# Designing a minibinder for a cytochrome c domain protein

An aromatic ring marks this site: a helical phenylalanine, flanked by methionines and leucines, on a cytochrome c domain-containing protein from environmental samples. The binder is a helical chain of 75 residues. Every structure and outcome here is a model's prediction, untested by experiment.

Target: MDLKRIQLLFLPFLALGAEDFMSNYEYGQMLYNNPRGISCAKCHGEKGEGKFIGQYYKKDKKLKKIVLQEIHGARINDKTLKQIQDSVSKTHDVMPTYSLTDEETKAIYEYLQKIKNKS

Starting binder: SEEEAQRAKVKRLEAQFLKAVRKYNAYHEAGKKHDAAFMLAILQFFLKKQSKKPEFPRDLLAEMQAIVRKLERQQ

Backbone model:
Amino acid sequence: MDLKRIQLLFLPFLALGAEDFMSNYEYGQMLYNNPRGISCAKCHGEKGEGKFIGQYYKKDKKLKKIVLQEIHGARINDKTLKQIQDSVSKTHDVMPTYSLTDEETKAIYEYLQKIKNKS
Amino acid sequence: SEEEAQRAKVKRLEAQFLKAVRKYNAYHEAGKKHDAAFMLAILQFFLKKQSKKPEFPRDLLAEMQAIVRKLERQQ
């Protein structure tokens, strides 16, 4: 009874100072640029818009010739939270695997939602 | 009063800063180098933000900067 009401009051109080110290936007921005690994922006762009990151040549069996293959960091500012969560935890050929919590990944997602339409 | 609200805000910011320093120390002592580096980046960002705010006490800012400089030498 009274413990339930006391717990709710403590939770808001503990959160009050966190925004003044570092806002959720600033936290997401820092994680996007430093996810304890290679910056997301390096491959996905400053706003998650996608980015050309490299190229290589390979033999195309269908065309029977050497073709230039481009590597792009995908646009991620249009992905759902679940898509981002799934991607950061998986092993990829080019994209690193990250040790990010669901809370950290959510902060990155929310940052991308706020920045994607800024000029 | 507005002065009392500002003093309370500064006290909360100081508590959050010291909590972040404790997290840095815990990561550093555990050998979690990347986690420690991220906490240091948070501390550096906070100090840069407060340095632009004339209402934040300059003597406190200087003390916090000295703490962070010591952590930077450890990293």

Each round makes two replacements in the binder and compares the result with the parent, the best design so far. Replacements carry forward only when a new parent is declared.

## Round 1

Is there any binding benefit from A41T and I42M? On the binder's second helix, Ala41 grazes target Met30, while Ile42 packs against target Phe21, Met22 and Met30.

Prediction: None; the pair is a liability. The variant cannot be placed reliably. Flexible methionine may fill this hydrophobic patch less well than branched isoleucine, though the threonine could also be responsible.

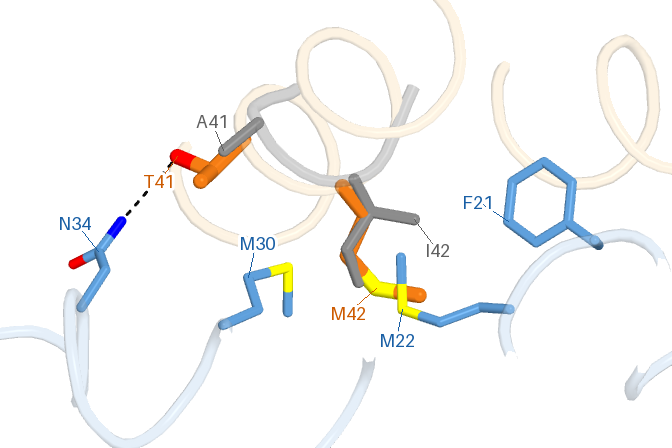
I42M and A41T near target Phe21, Met22, Met30 and Asn34, with old side chains gray, new ones orange and target residues blue. Dashes in these pictures mark polar contacts in a single prediction; some don't hold up in repeat predictions, and the text doesn't count them.

## Round 2

What is the expected binding outcome of A20F and F38H? First-helix Ala20 brushes target Phe21; second-helix Phe38 rests against target Tyr27, Met30, Leu31 and Arg36.

Prediction: Probably diminished binding. No dependable pose emerges. Histidine may be too polar for this largely hydrophobic pocket, or the new ring at position 20 too bulky.

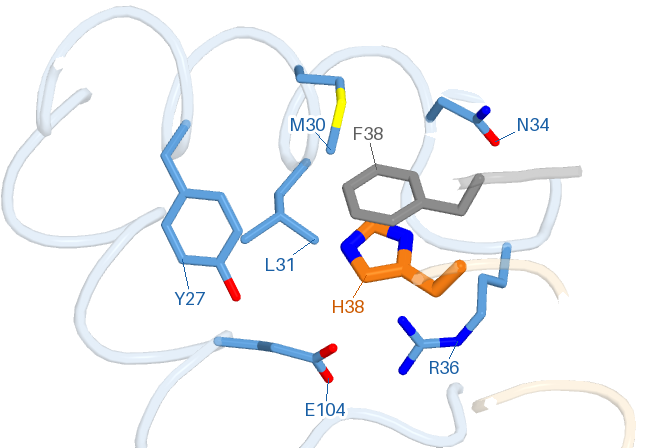
F38H among target Tyr27, Met30, Leu31 and Arg36.

## Round 3

Does binding rise after K9M and F46L? First-helix Lys9 touches target Asp20, and second-helix Phe46 meets target Phe21.

Prediction: No, it falls. The docking becomes uncertain. Removing a positive charge beside an aspartate and removing a ring-to-ring contact are both plausible costs.

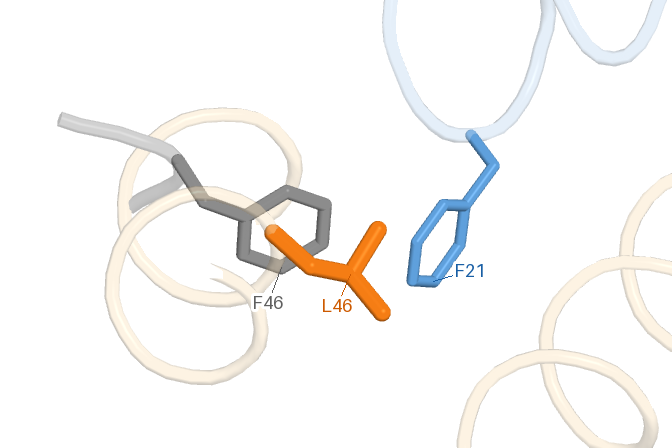
F46L beside target Phe21.

## Round 4

Do F38Y and F46W bring any binding benefit? Phe38 occupies the pocket by target Tyr27 and Leu31, while Phe46 leans on target Phe21.

Prediction: None; they are a severe liability. Again there is no trustworthy pose. Both residues remain aromatic but grow and gain a polar group, suggesting that aromatic character alone is insufficient.

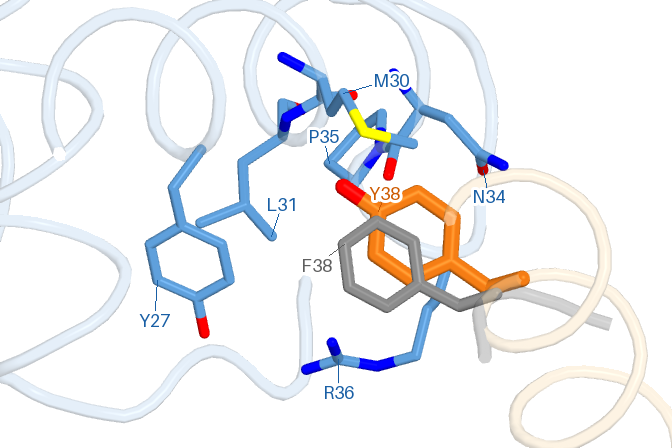
F38Y near target Tyr27, Met30, Leu31 and Arg36, with the variant laid onto the parent's pose.

## Round 5

What should K23R and Q50M do to binding? Neither first-helix Lys23 nor second-helix Gln50 touches the target consistently.

Prediction: Probably improve it, making this the new parent. Arg23 hydrogen-bonds to the backbone of target Leu11 and packs against target Phe13, while binder Tyr27 picks up target Leu9. Met50 makes no lasting contact, so arginine's longer reach is the likelier explanation, though it is not tested alone.

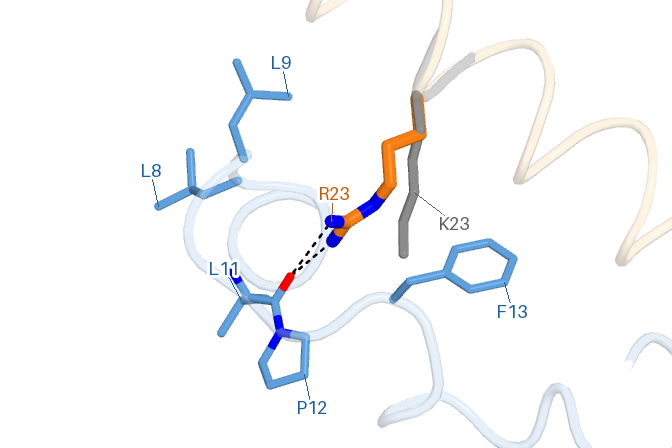
K23R near target Leu9, Leu11 and Phe13, with the old binder laid onto the new pose.

## Round 6

Does binding rise with K19E and R23Y? First-helix Lys19 lies against target Leu16; Arg23 engages target Phe13 and the Leu11 backbone.

Prediction: No, it falls. Glu19 meets target Phe13, and Tyr23 packs and forms backbone hydrogen bonds with target Leu9 and Phe10. The binder shifts, losing the salt bridge from its Arg12 to target Asp20, which may outweigh the gains.

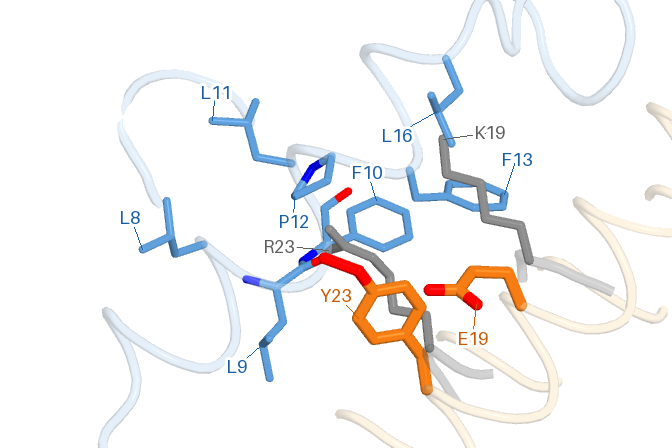
R23Y and K19E near target Leu9, Phe10, Leu11, Phe13 and Leu16.

## Round 7

Is any binding benefit gained from A20L and R23V? In this parent Ala20 touches target Phe13, as does Arg23, which also bonds to the target's Leu11 backbone.

Prediction: None; they are a liability. Leu20 reaches target Leu16 and Phe21, and Val23 touches target Leu11, but binder Gln16 loses target Ala18 and Phe21. Short, nonpolar valine may be a poor substitute for arginine along this loop.

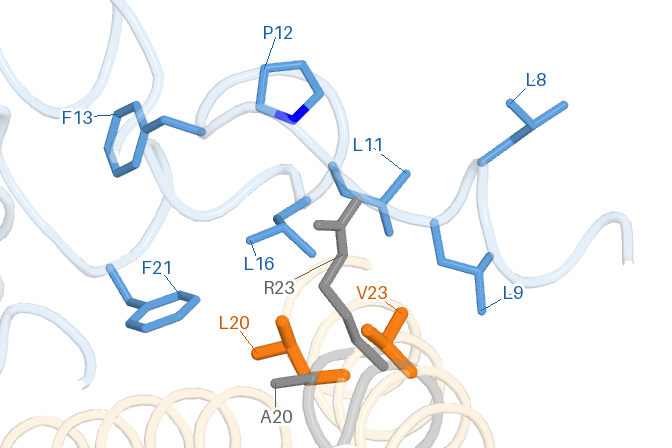
R23V and A20L near target Leu11, Phe13, Leu16 and Phe21.

## Round 8

What binding outcome is expected from F45E and F46Y? Second-helix Phe45 spans target Met22, Glu26 and Met30, and Phe46 contacts target Phe21.

Prediction: Probably greatly diminished binding. Glu45 retains only target Met22, Tyr46 touches target Phe21 and Met22, and the binder shifts, pulling Arg23 off its loop contacts. A carboxylate seems ill suited to a methionine patch bordered by another glutamate.

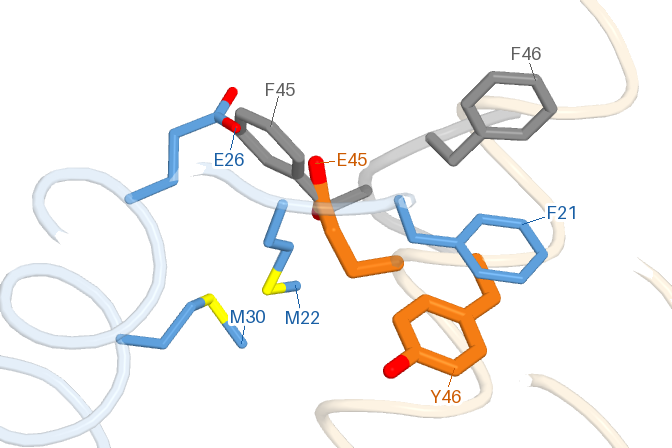
F45E and F46Y near target Phe21, Met22, Glu26 and Met30.

## Round 9

Does binding rise after A41L and S51A? On the second helix, Ala41 only skims target Met30, and Ser51 has no stable partner on the target.

Prediction: Yes, it rises, and this becomes the parent. Leu41 reaches target Asn34, plausibly extending the packed surface. Ala51 stays out of contact but could help by stabilizing the helix.

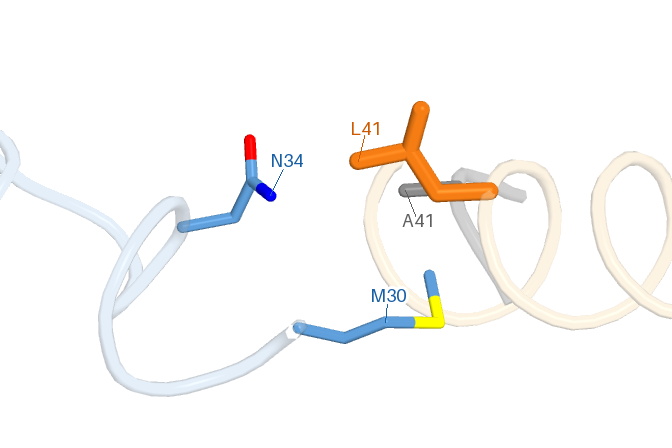
A41L near target Met30 and Asn34.

## Round 10

Is there a binding benefit from Q16A and F45M? First-helix Gln16 touches target Ala18 and Phe21; Phe45 covers target Met22, Glu26 and Met30.

Prediction: None; they are a major liability. Met45 keeps the same partners and Ala16 keeps only target Phe21, while binder Ala20 and Arg23 both lose target Phe13. A flexible chain may not replace a broad ring, though the smaller residue 16 could also contribute.

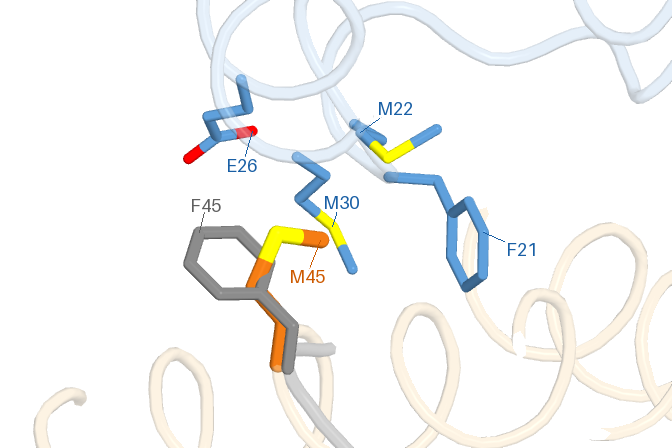
F45M near target Met22, Glu26 and Met30.

## Round 11

What is the expected effect on binding of A20Q and F45I? Ala20 sits against target Phe13, and Phe45 against target Met22, Glu26 and Met30.

Prediction: Probably much weaker binding. Gln20 adds target Phe21, but Ile45 no longer reaches target Glu26, and the salt bridge from binder Glu29 to target Arg5 disappears. Isoleucine may cover too little surface, and glutamine puts a polar group between two rings.

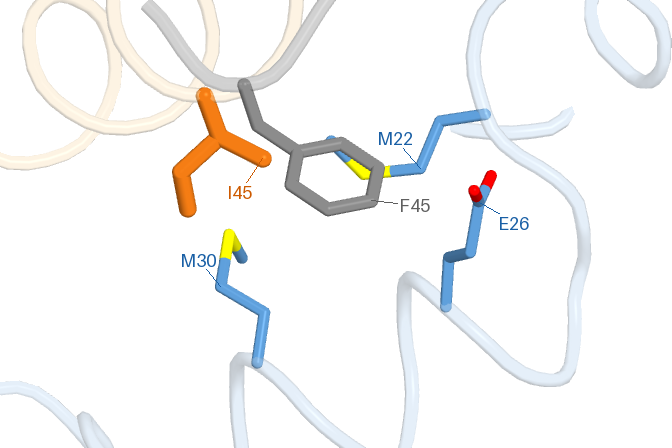
F45I near target Met22, Glu26 and Met30.

## Round 12

Does binding rise following A26G and L41M? First-helix Ala26 contacts target Leu9, and Leu41 contacts target Asn34.

Prediction: No, it falls sharply. Met41 still meets target Asn34, but Gly26 and binder Tyr27 both lose target Leu9. Glycine may loosen the first helix, although the methionine's share is unknown.

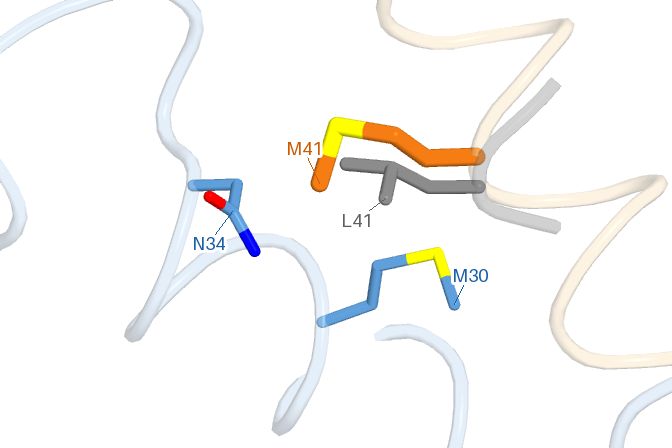
L41M near target Met30 and Asn34.

## Round 13

Does any binding benefit come from Q16T and A20I? Gln16 rests on target Ala18 and Phe21, and Ala20 on target Phe13.

Prediction: Yes, a predicted benefit, giving a new parent. Thr16 packs against target Gly17 and Phe21, and Ile20 against target Leu16 and Phe21. Binder Lys19 and Tyr27 gain hydrogen bonds to the backbone of target Ala15 and Leu9 respectively, while Arg23 trades its Leu11 hydrogen bond for packing. Leucine reaches the same partners as Ile20 in round 7 without an overall gain, so the exact shape or the accompanying replacement probably matters.

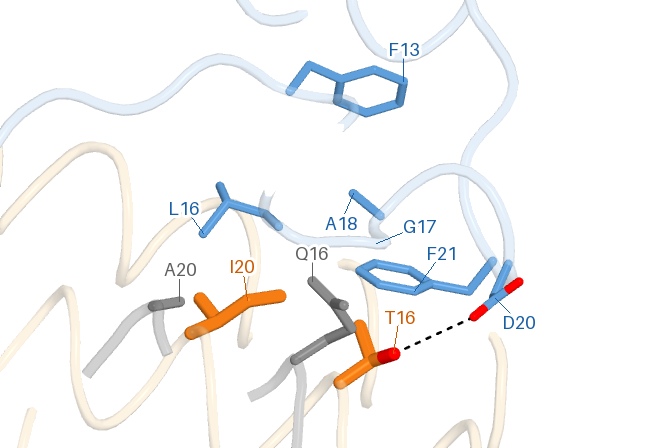
Q16T and A20I near target Leu16, Gly17, Ala18 and Phe21.

## Round 14

What is the expected binding outcome of K32I and F38V? Lys32, in the binder's loop, touches target Leu9; Phe38 nestles among target Tyr27, Met30, Leu31, Asn34 and Arg36.

Prediction: Probably greatly diminished binding. Ile32 keeps its partner, but Val38 merely grazes target Tyr27 and Glu104, and binder Asp35 loses its salt bridge to target Arg36. Valine is likely too small for the pocket.

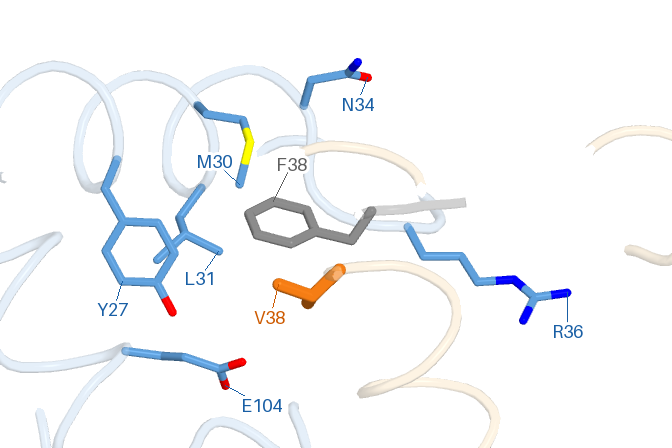
F38V among target Tyr27, Met30, Leu31, Asn34 and Arg36.

## Round 15

Does binding rise with R23W and Y27F? Arg23 packs against target Leu11 and Leu16. The binder's first-helix Tyr27 lies on target Leu9 and Phe10, hydrogen-bonding to their backbone.

Prediction: No, it falls. Trp23 adds target Gln7 and Leu8, while Phe27 touches target Leu8, Leu9 and Leu11 without hydrogen bonds. The broader packing does not explain the decline; losing arginine's charge or flexibility might.

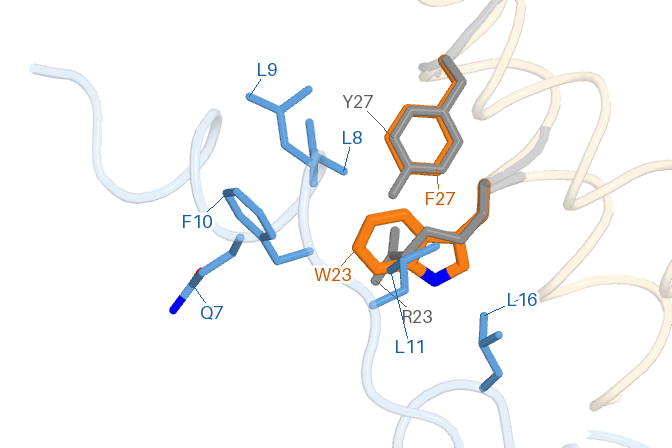
R23W and Y27F near target Gln7, Leu8, Leu9, Phe10, Leu11 and Leu16.

## Round 16

Is there any binding benefit from L13F and Y27F? First-helix Leu13 touches target Asp20, and binder Tyr27 packs and hydrogen-bonds at target Leu9 and Phe10.

Prediction: None; the pair is a liability. The binder's new Phe13 still meets target Asp20, and Phe27 keeps only target Leu9. Binder Ile20 loses target Leu16 and Ile42 loses target Phe21, so the bulkier residue 13 may disturb the central packing.

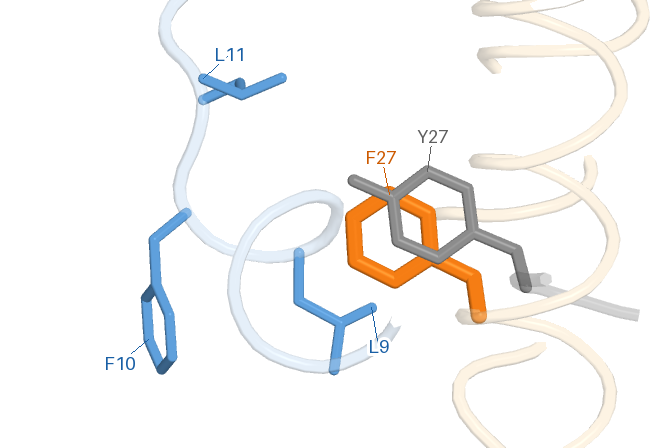
Y27F near target Leu9, Phe10 and Leu11.

## Round 17

What should K19E and Y27F do to binding? Lys19 touches target Leu16 and bonds to the target's Ala15 backbone; binder Tyr27 holds target Leu9 and Phe10.

Prediction: Probably leave it unchanged, so the parent stays. Glu19 only brushes target Leu16, and Phe27 keeps the packing without the hydrogen bonds. Binder Thr16 gains a bond to the target's Leu16 backbone, perhaps compensating. Tyrosine's hydroxyl seems dispensable here, which points toward the other replacements in rounds 15 and 16.

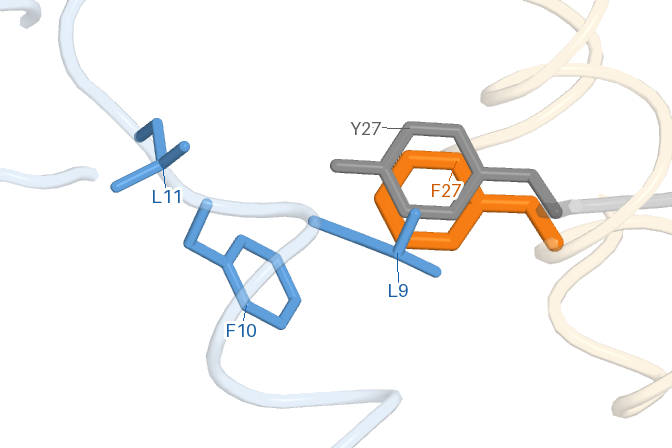
Y27F alongside target Leu9, Phe10 and Leu11.

## The final design

The best design comes from round 13 and carries Q16T, A20I, K23R, A41L, Q50M and S51A. It is predicted to bind far better than the starting binder, with a confidently modelled interface.

Final binder: SEEEAQRAKVKRLEATFLKIVRRYNAYHEAGKKHDAAFMLLILQFFLKKMAKKPEFPRDLLAEMQAIVRKLERQQ

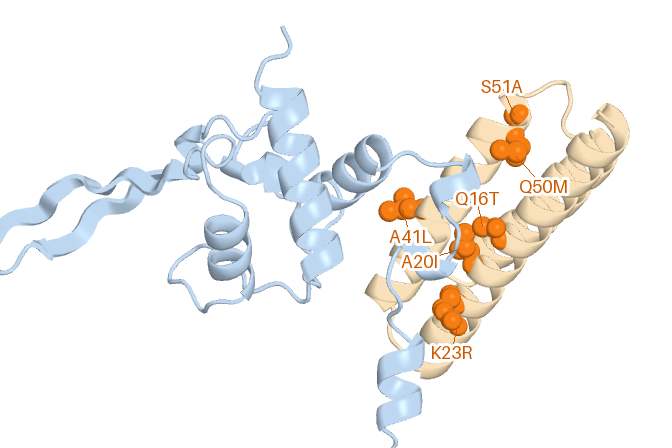
The final complex, with the target pale blue, the binder pale orange and side chains that differ from the start as orange spheres.

## What does this target want from a binder?

The predictions favor surrounding target Phe21 with binder Thr16, Ile20, Ile42, Phe45 and Phe46. They favor phenylalanine at binder position 38, in the pocket by target Tyr27 and Leu31, and at 45, across target Met22 and Met30. Every variant replacing Phe38, Phe45 or Phe46 fares worse, although each also carries a second replacement.

At the edges, they favor binder Arg23 along the target's leucine-rich stretch, an aromatic ring at 27 against target Leu9 and Phe10, and Leu41 beside target Asn34. Binder Arg12, Asp35 and Lys49 supply modelled salt bridges to target Asp20, Arg36 and Glu26 respectively.

The predictions argue against shrinking, enlarging or adding polarity to the three core phenylalanines, against glycine at binder position 26, and against trading Arg23 for an uncharged residue, even one that touches more of the target.